The target is transglutaminase 2, and the binder is a 66-residue miniprotein.

Target sequence: MAEELVLERCDLELEANGRDHHTADLCQQKLVVRRGQPFRLTLHFEGRNYEASVDSLTFSVVTGPAPSKEAGTKARFPLSDAMEQGAWTASVVDQQDSALSLQLSAPAHAPIGLYRLSLEVSTGYQGSSFVLGHFTLLFNSWCPEWRQ

Starting binder sequence: SLSKKEIVELMVEDFEKALSEDLQEFIEYLEKNEEYTDEEKVEQVLEVAKTMIEHFLSNVEEVLNQ

Folding the sequences together gives this model.
Amino acid sequence: MAEELVLERCDLELEANGRDHHTADLCQQKLVVRRGQPFRLTLHFEGRNYEASVDSLTFSVVTGPAPSKEAGTKARFPLSDAMEQGAWTASVVDQQDSALSLQLSAPAHAPIGLYRLSLEVSTGYQGSSFVLGHFTLLFNSWCPEWRQ
Amino acid sequence: SLSKKEIVELMVEDFEKALSEDLQEFIEYLEKNEEYTDEEKVEQVLEVAKTMIEHFLSNVEEVLNQ
């Protein structure tokens, strides 16, 4: 049986996301993501590395009313090379040993609001769930000219 | 090239449009969503508006400090 894949930490790449989403001087808890533009994260695994032939990564995002409710808009999507228009996507940007760098994108019609990002890792019959972080999704209607 | 004043003026115009259009679309989304109570809708609108304002001010400050 393949050894269980253990997530040590997730970095919501503040420098790269700051450039792409105009999120100056923010920490991961205040990451702003502009709808329609991808954002970056890096998963750091402990012990062994991610292997596509044996490991499955599935992401989920949730936005909704107060934290005591499970209701709200949810999306669940796999790590995949296939890009599907109109859906949440996650794809590999790079892998260096135990670090897996990813790019996630919201569909154009995703509602704005505060989102919680989670990961399910599945290896064989074993699975684990992790909260990766939070971000605020805004409509992509603001494009300041100074960035041109 | 644009001066800092000209850049901030354009940023204000963009923010005014975002505040009126995007926030209105969000309010309309919340009004159609039966999972939210009226109190929760108000809280969501305030949180999003606060985030928009903080984001705008942070970017203006960055321009002024260049």
């Amino acid at each position: 049986m393949a050894e269980e894949l253990v997530l040590e930490r997730c970095d919501l790449e503040l420098e790269a996301n700051g450039r792409d989403h105009h999120t100056a001087d923010l920490c991961q808890q205040k990451l702003v993501v502009r709808r329609g533009q991808p954002f970056r994260l890096t998963l750091h695994f402990e012990g062994r590395n991610y292997e596509a032939s044996v490991d499955s990564l599935t992401f989920s995002v949730v936005t909704g009313p107060a934290p005591s409710k499970e209701a709200g808009t949810k999306a669940r999507f796999p790590l995949s090379d296939a890009m599907e228009q109109g859906a949440w996507t996650a794809s590999v940007v790079d892998q260096q040993d135990s670090a897996l760098s990813l790019q996630l994108s919201a569909p154009a019609h995703a509602p704005i609001g505060l989102y919680r990002l989670s990961l399910e890792v599945s290896t064989g019959y074993q699975g684990s769930s992790f909260v990766l972080g939070h971000f605020t999704l805004l409509f992509n209607s603001w494009c300041p000219e100074w960035r041109q | 090239s644009l001066s800092k004043k000209e850049i901030v003026e354009l940023m204000v115009e963009d923010f005014e449009k975002a505040l009126s259009e995007d926030l209105q679309e969000f309010i309309e989304y919340l009004e159609k969503n039966e999972e939210y109570t009226d109190e929760e809708k108000v809280e969501q609108v305030l949180e999003v508006a606060k985030t928009m304002i903080e984001h705008f001010l942070s970017n203006v400050e960055e321009v002024l400090n260049q």

Every structure and binding outcome described here was predicted by computation, not measured.

## Step 1: Phe56 to Val

Phe56, in the binder's second helix, had no steady contact with the target. Upon its mutation to Val, the complex was predicted to form less readily, and the starting sequence remained the working design. The variant could not be placed reliably on the target. Direct contacts did not explain this, though the large ring may have supported neighboring side chains.

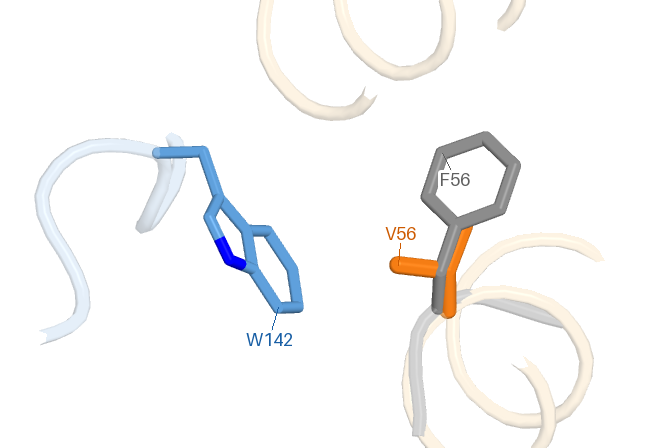
Phe56 to Val near target Trp142, with the old side chain in gray, the new one in orange and target residues in blue. Throughout, dashed lines are the polar contacts of just the one model drawn; a bond that most other predictions lack is treated as absent in the text.

## Step 2: Phe26 to Leu and Gln44 to Met

Phe26, in the first helix, rested against target Ile112, while Gln44, in the second, only grazed target Gly64 and Pro65. Under the two mutations, predicted binding improved, and this became the working design.

Leu26 kept the Ile112 contact, and Met44 settled onto Gly64 and Pro65, a loop surface that plausibly suits a flexible, nonpolar side chain. Binder Phe15 gained contact with target Trp142, and binder Ala18 and Asp22 engaged target Asn140, although binder Asn59 lost its hydrogen bond to the target's His22 backbone. Neither mutation could be credited alone.

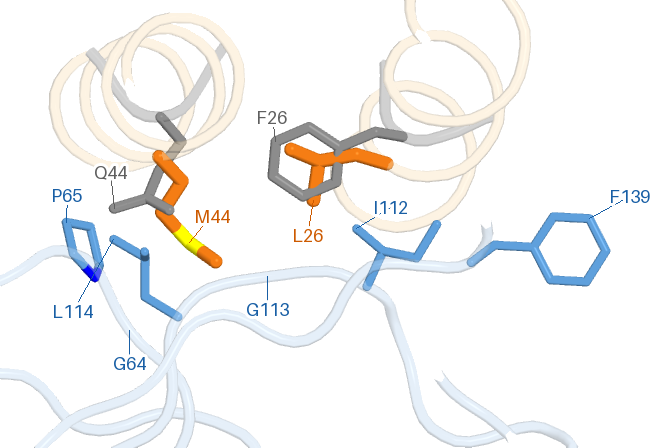
Phe26 to Leu and Gln44 to Met, with target Gly64, Pro65 and Ile112.

## Step 3: Leu26 to Gln

The new Leu26 lay against target Ile112. With Gln in its place, the prediction was an improvement in binding, and the mutation was carried forward.

Gln26 still touched Ile112. Binder Val48 now reached it too, and binder Glu54 formed a salt bridge with target Lys30, while binder Glu47 left target Leu114. Gln may have suited a partly exposed site, offering carbon atoms to Ile112 and a polar tip to water.

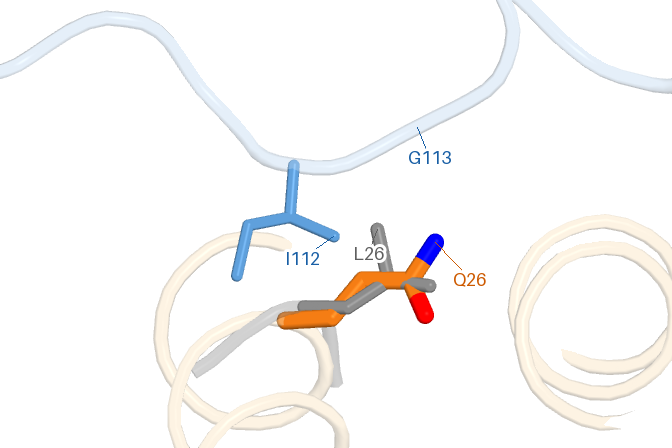
Leu26 to Gln, with target Ile112 and Gly113.

## Step 4: Asp22 to Leu

Binder Asp22, in the first helix, touched target Ile112, Phe139 and Asn140, hydrogen bonding to the backbone of the latter two and to the Asn140 side chain. Carrying Leu there, the modelled complex appeared far less stable than the working design.

Leu22 met target Ile112, Leu138 and Phe139 but made no hydrogen bonds, and binder Glu25 and Val48 lost Ile112. Nonpolar contact apparently could not replace the polar anchoring of this loop.

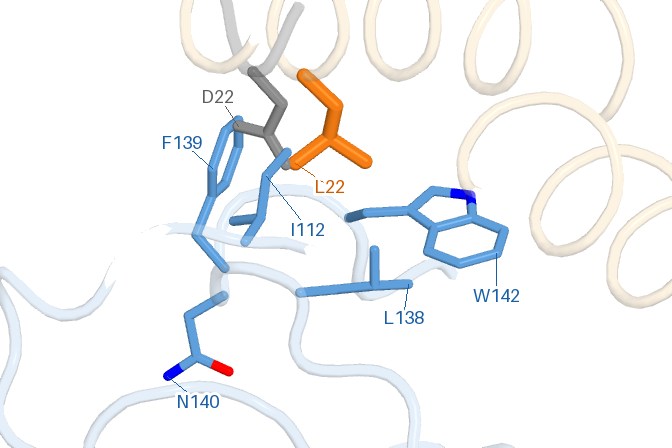
Asp22 to Leu, with target Ile112, Leu138, Phe139 and Asn140.

## Step 5: Glu25 to Gly

One helical turn along, binder Glu25 formed a salt bridge with target Arg35 and leaned on target Ile112. Upon its mutation to Gly, the complex was predicted to form far less readily, and no dependable binding arrangement emerged. Gly removes both the charge and the packing surface, and it tends to loosen a helix, so any of these may have mattered.

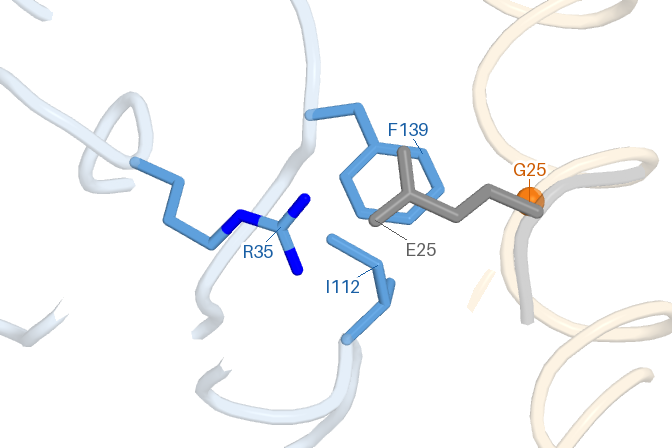
Glu25 to Gly, with target Arg35, Ile112 and Phe139.

## Step 6: Thr51 to Leu

Thr51, in the binder's second helix, sat against Thr136 on a target strand. Predicted binding under the mutation to Leu was severely impaired, and the binder's position became uncertain. The longer side chain may have been too large for the space between helix and strand.

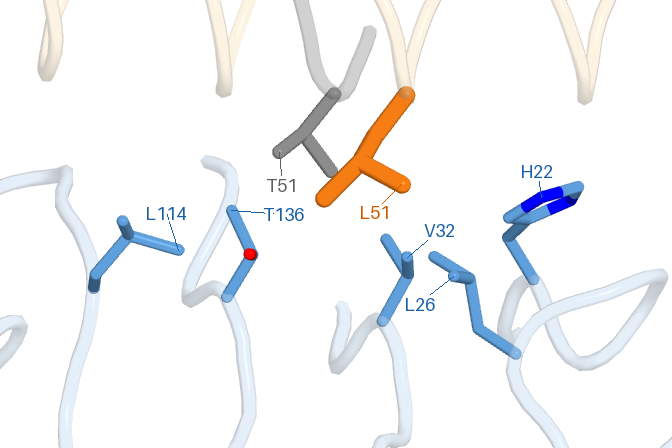
Thr51 to Leu, with target Val32, Leu114 and Thr136.

## Step 7: Glu40 to Lys and His55 to Asp

In the second helix, Glu40 touched target Pro65 and paired with target Lys69, while His55 lay against target Val32 and Trp142. With Lys40 and Asp55 together, the expected result was a large loss of binding.

Lys40 only brushed target Pro65 and Glu70. Asp55 found a salt bridge with target Arg34 but gave up the ring's contacts. Either the charge reversal or the missing ring could have been responsible.

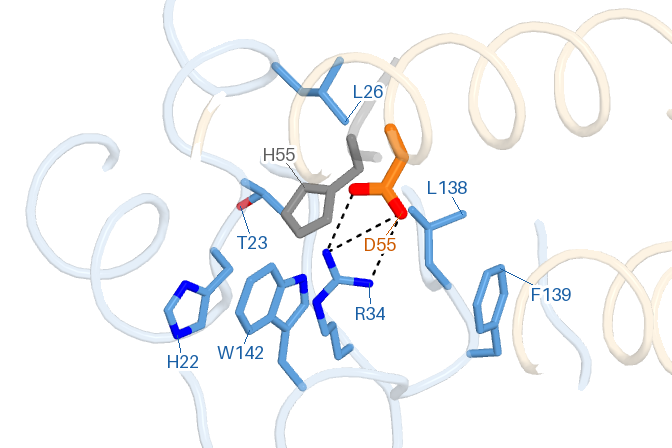
His55 to Asp, with target Arg34, Leu138 and Trp142.

## Step 8: Asp22 to Ile

Binder Asp22 still held its hydrogen bonds to target Phe139 and Asn140. Carrying Ile instead, the modelled complex appeared less stable than the working design.

Like Leu, Ile22 touched target Ile112, Leu138 and Phe139 without hydrogen bonding. Binder Glu25 gained target Phe139 and binder Glu47 regained target Leu114, which may have softened the loss compared with Leu.

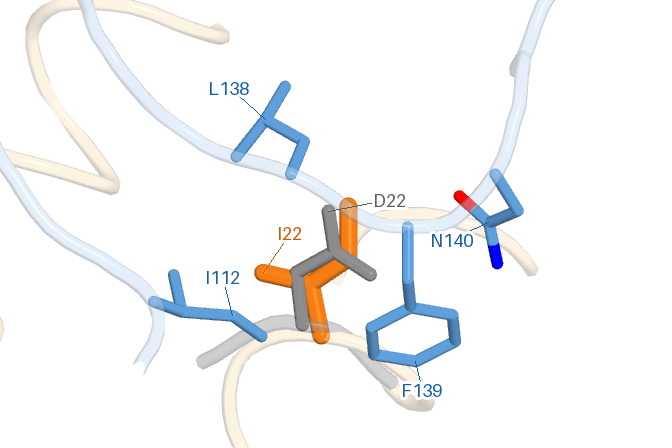
Asp22 to Ile, with target Ile112, Leu138, Phe139 and Asn140.

## Step 9: Met11 to Leu and Gln26 to Ala

In the first helix, Met11 rested on target Trp146 and Gln26 on target Ile112. Upon mutation to Leu and Ala, respectively, the complex was predicted to form far less readily and had no well-defined arrangement. Ala may have been too short to cover Ile112, but this step alone could not separate the two mutations.

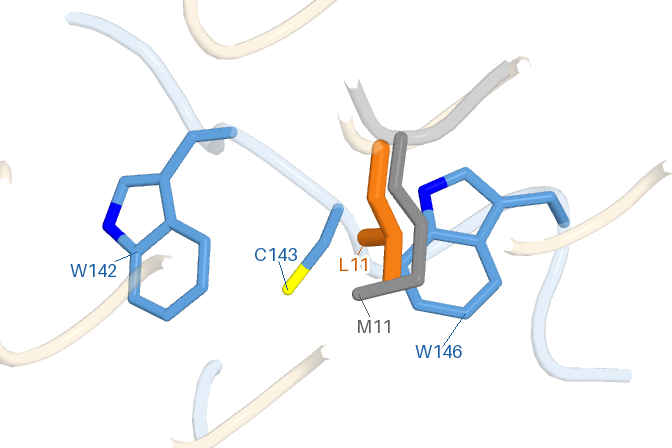
Met11 to Leu near target Trp142 and Trp146, with the variant laid onto the earlier design's pose.

## Step 10: Asp22 to Gln

Binder Asp22 bonded to both the backbone and the side chain of target Asn140, as well as to the Phe139 backbone. Under the mutation to Gln, predicted binding was impaired.

Gln22 touched target Leu138 and Phe139 and kept only the Phe139 hydrogen bond. Binder Glu25 and Val48 lost target Ile112, binder His55 lost target Val32, and binder Glu62 came close to the like-charged target Asp25. Polarity alone seemed insufficient without Asp's length or charge.

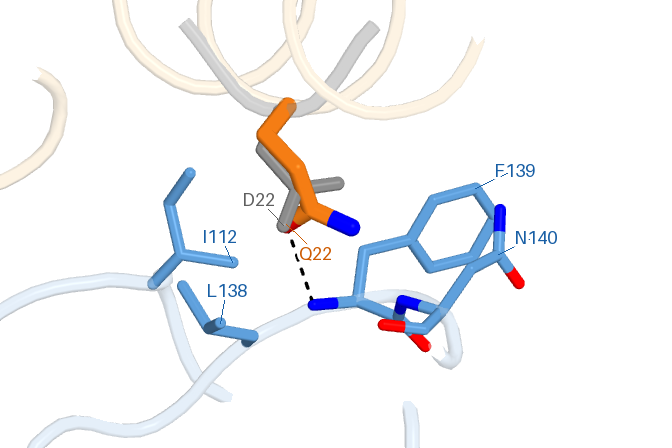
Asp22 to Gln, with target Leu138, Phe139 and Asn140.

## Step 11: Glu21 to Arg and Met44 to Gln

Binder Glu21 hydrogen bonded to target Asn140, and binder Met44 covered target Gly64 and Pro65. With Arg21 and the original Gln44, the prediction was a large loss of binding.

Arg21 lay on target Phe139 instead of bonding to Asn140, while Gln44 touched Pro65 and bonded to the Gly64 backbone. Target Lys30 traded binder Glu54 for Glu47 and Thr51, binder His55 met target His22, and binder Glu25 and Val48 lost target Ile112. This suggested a shifted binder, though neither mutation could be singled out.

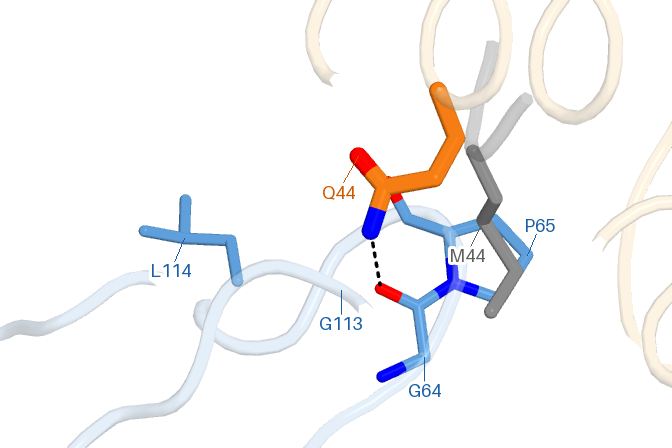
Met44 to Gln, with target Gly64 and Pro65.

## Step 12: Ala18 to Leu and Glu25 to Gln

Binder Ala18 nestled against target Asn140 and Trp142, and binder Glu25 paired with target Arg35. Carrying Leu18 and Gln25, the modelled complex appeared far less stable than the working design, with no trustworthy placement of the binder. Leu may have crowded a tight site, and neutral Gln cannot form a salt bridge. Either could have been enough.

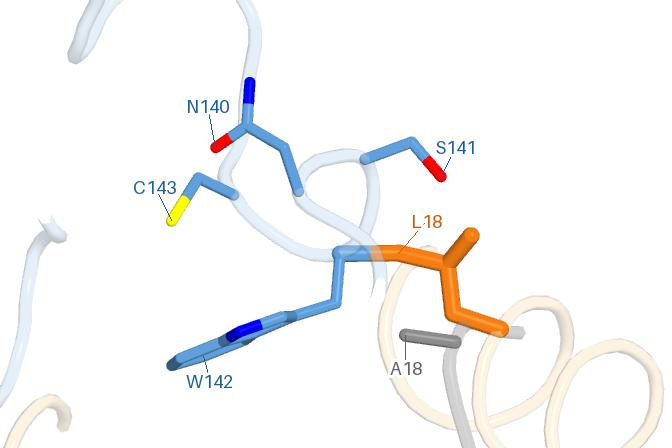
Ala18 to Leu, with target Asn140, Ser141 and Trp142.

## Step 13: Val48 to His and Glu54 to Asp

In the second helix, Val48 touched target Ile112 and Gly113, and Glu54 paired with target Lys30. Upon mutation to His and Asp, respectively, the complex was predicted to form far less readily, and its geometry was uncertain. A polar ring may have fitted poorly where Val sat, or the shorter acid may have fallen short of Lys30.

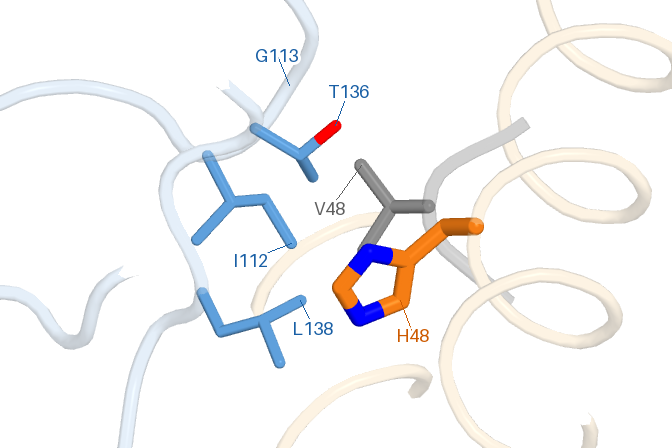
Val48 to His, with target Ile112, Gly113, Thr136 and Leu138.

## Step 14: Asp22 to Glu

Binder Asp22 reached the target's Phe139 and Asn140 backbone with a short, acidic side chain. Predicted binding under the mutation to Glu was severely impaired, and no reliable arrangement was found. Glu keeps the charge and adds one carbon, so the site probably depended on Asp's precise reach.

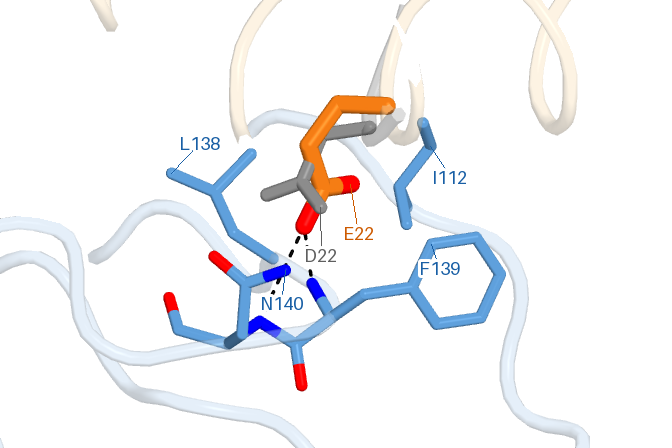
Asp22 to Glu, with target Ile112, Phe139 and Asn140.

## Step 15: Glu25 to Trp

Binder Glu25 combined a salt bridge to target Arg35 with contact to target Ile112. With Trp there, the expected result was a large loss of binding.

Trp25 spread over target Pro111, Ile112 and Phe139, but the salt bridge was gone. As with Gly and Gln, the missing negative charge was a likely cause, and added surface did not compensate.

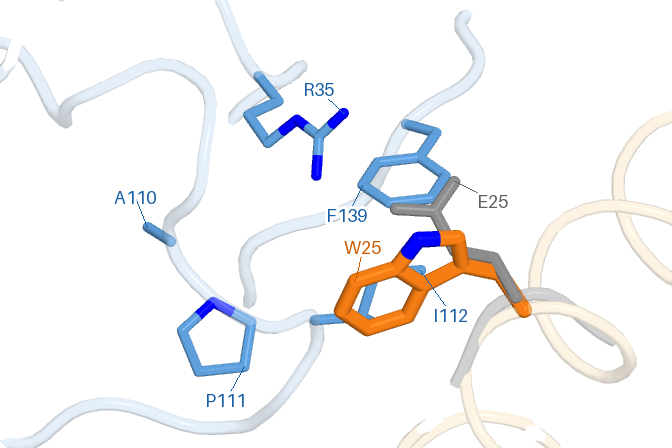
Glu25 to Trp, with target Arg35, Pro111, Ile112 and Phe139.

## Step 16: Met44 to Asn and His55 to Lys

Binder Met44 lay over target Gly64 and Pro65, and binder His55 against target Val32 and Trp142. Carrying Asn44 and Lys55, the modelled complex appeared far less stable than the working design.

Asn44 reached only Pro65, and Lys55 merely skimmed target His22 and Val32. Binder Asp22 also lost its packing against target Asn140, and binder Val48 lost target Ile112. Both replacements seemed to fit less closely, so the blame could not be divided.

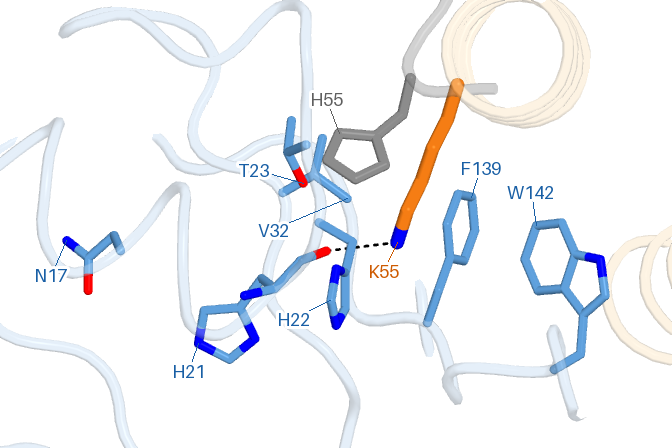
His55 to Lys, with target His22, Val32 and Trp142.

## Step 17: Met11 to Leu

Binder Met11 rested on target Trp146. Upon its mutation to Leu alone, the complex was predicted to form about as readily, and the working design kept Met.

Leu11 preserved the Trp146 contact, and binder Glu25 picked up target Phe139. Either nonpolar side chain seemed adequate, which pointed to Gln26 to Ala, alone or in combination, as the problem in step 9.

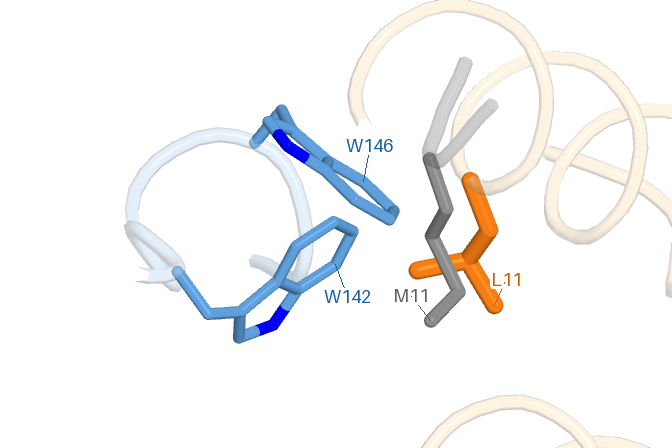
Met11 to Leu, with target Trp142 and Trp146.

## Step 18: Glu25 to Pro

Binder Glu25 contacted target Arg35 and Ile112 from within the first helix. Under the mutation to Pro, predicted binding was severely impaired, and the variant had no settled position on the target. Pro removed the charge, like every other replacement here, and may also have distorted the helix.

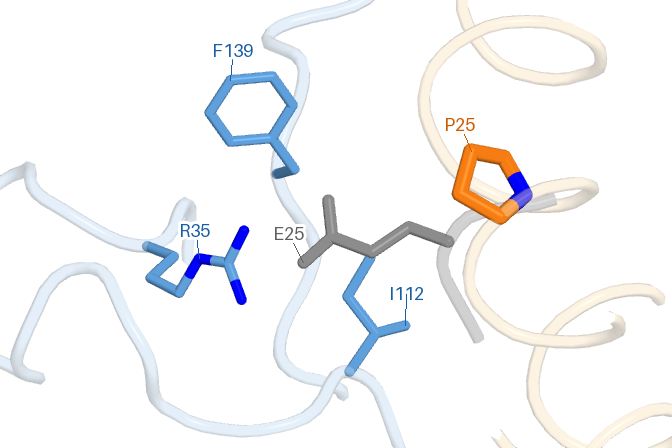
Glu25 to Pro near target Arg35, Ile112 and Phe139, with the variant laid onto the earlier design's pose.

## Step 19: Asn59 to Asp

Asn59, late in the binder's second helix, made only glancing contact with target Trp142, Cys143 and Arg147. With Asp in its place, the prediction was an improvement in binding, and the mutation was kept.

Asp59 hydrogen bonded to Trp142, and binder His55 gained a hydrogen bond to the target's Lys30 backbone. A carboxylate is a stronger acceptor than Asn's similarly sized amide, which may have secured this end of the helix.

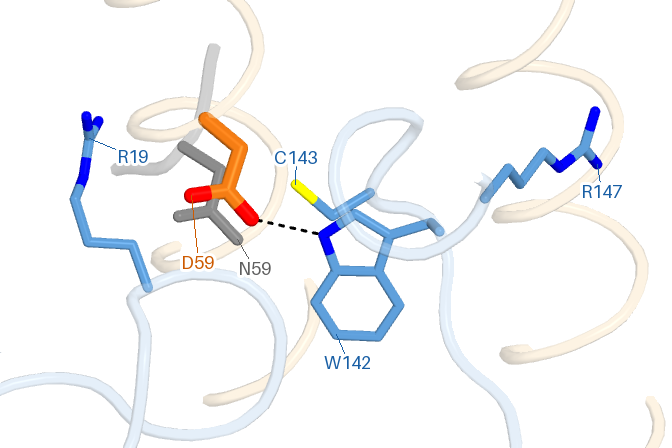
Asn59 to Asp, with target Trp142, Cys143 and Arg147.

## What the target wants from a binder

The best design overall carried Phe26 to Gln, Gln44 to Met and Asn59 to Asp. It was predicted to bind far better than the starting design, with a confidently modelled interface.

Final binder sequence: SLSKKEIVELMVEDFEKALSEDLQEQIEYLEKNEEYTDEEKVEMVLEVAKTMIEHFLSDVEEVLNQ

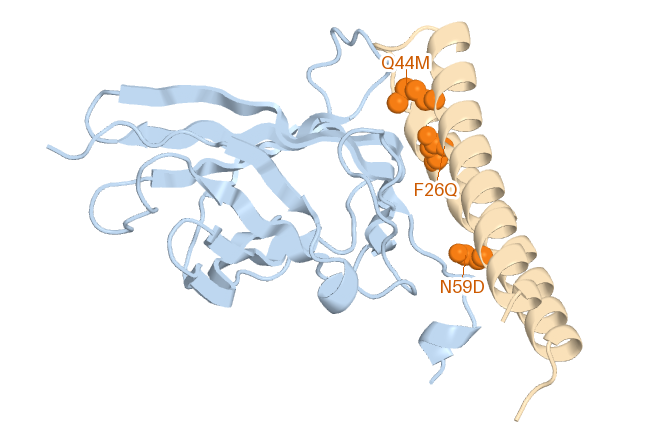
The whole final complex, with the target in pale blue, the binder in pale orange and the side chains that differ from the start as orange spheres.

The predictions favored well-placed acidic side chains on the binder: Asp22 for the target's Phe139 and Asn140 loop, Glu25 for target Arg35, and Asp59 for target Trp142. Binder Glu21 and Glu54 also bonded to target Asn140 and Lys30, respectively, but were changed only in pairs, so their importance was less certain.

Around these anchors, the predictions favored close packing. Target Trp142 was surrounded by binder Asp14, Phe15, Ala18, Met52, His55 and, in the final model, Phe56. Binder Gln26 suited target Ile112 better than Leu did, while binder Met44 joined Tyr36 over target Gly64 and Pro65. The compact Val48 and Thr51 faced target Gly113 and Thr136, and binder position 11 accepted Met or Leu.

The predictions argued against trading Asp22 or Glu25 for nonpolar bulk, lengthening Asp22, enlarging Thr51 or shrinking Phe56. Paired mutations suggested, less firmly, avoiding larger side chains at binder positions 18 and 48, Ala at 26, and Asp or Lys in place of His55.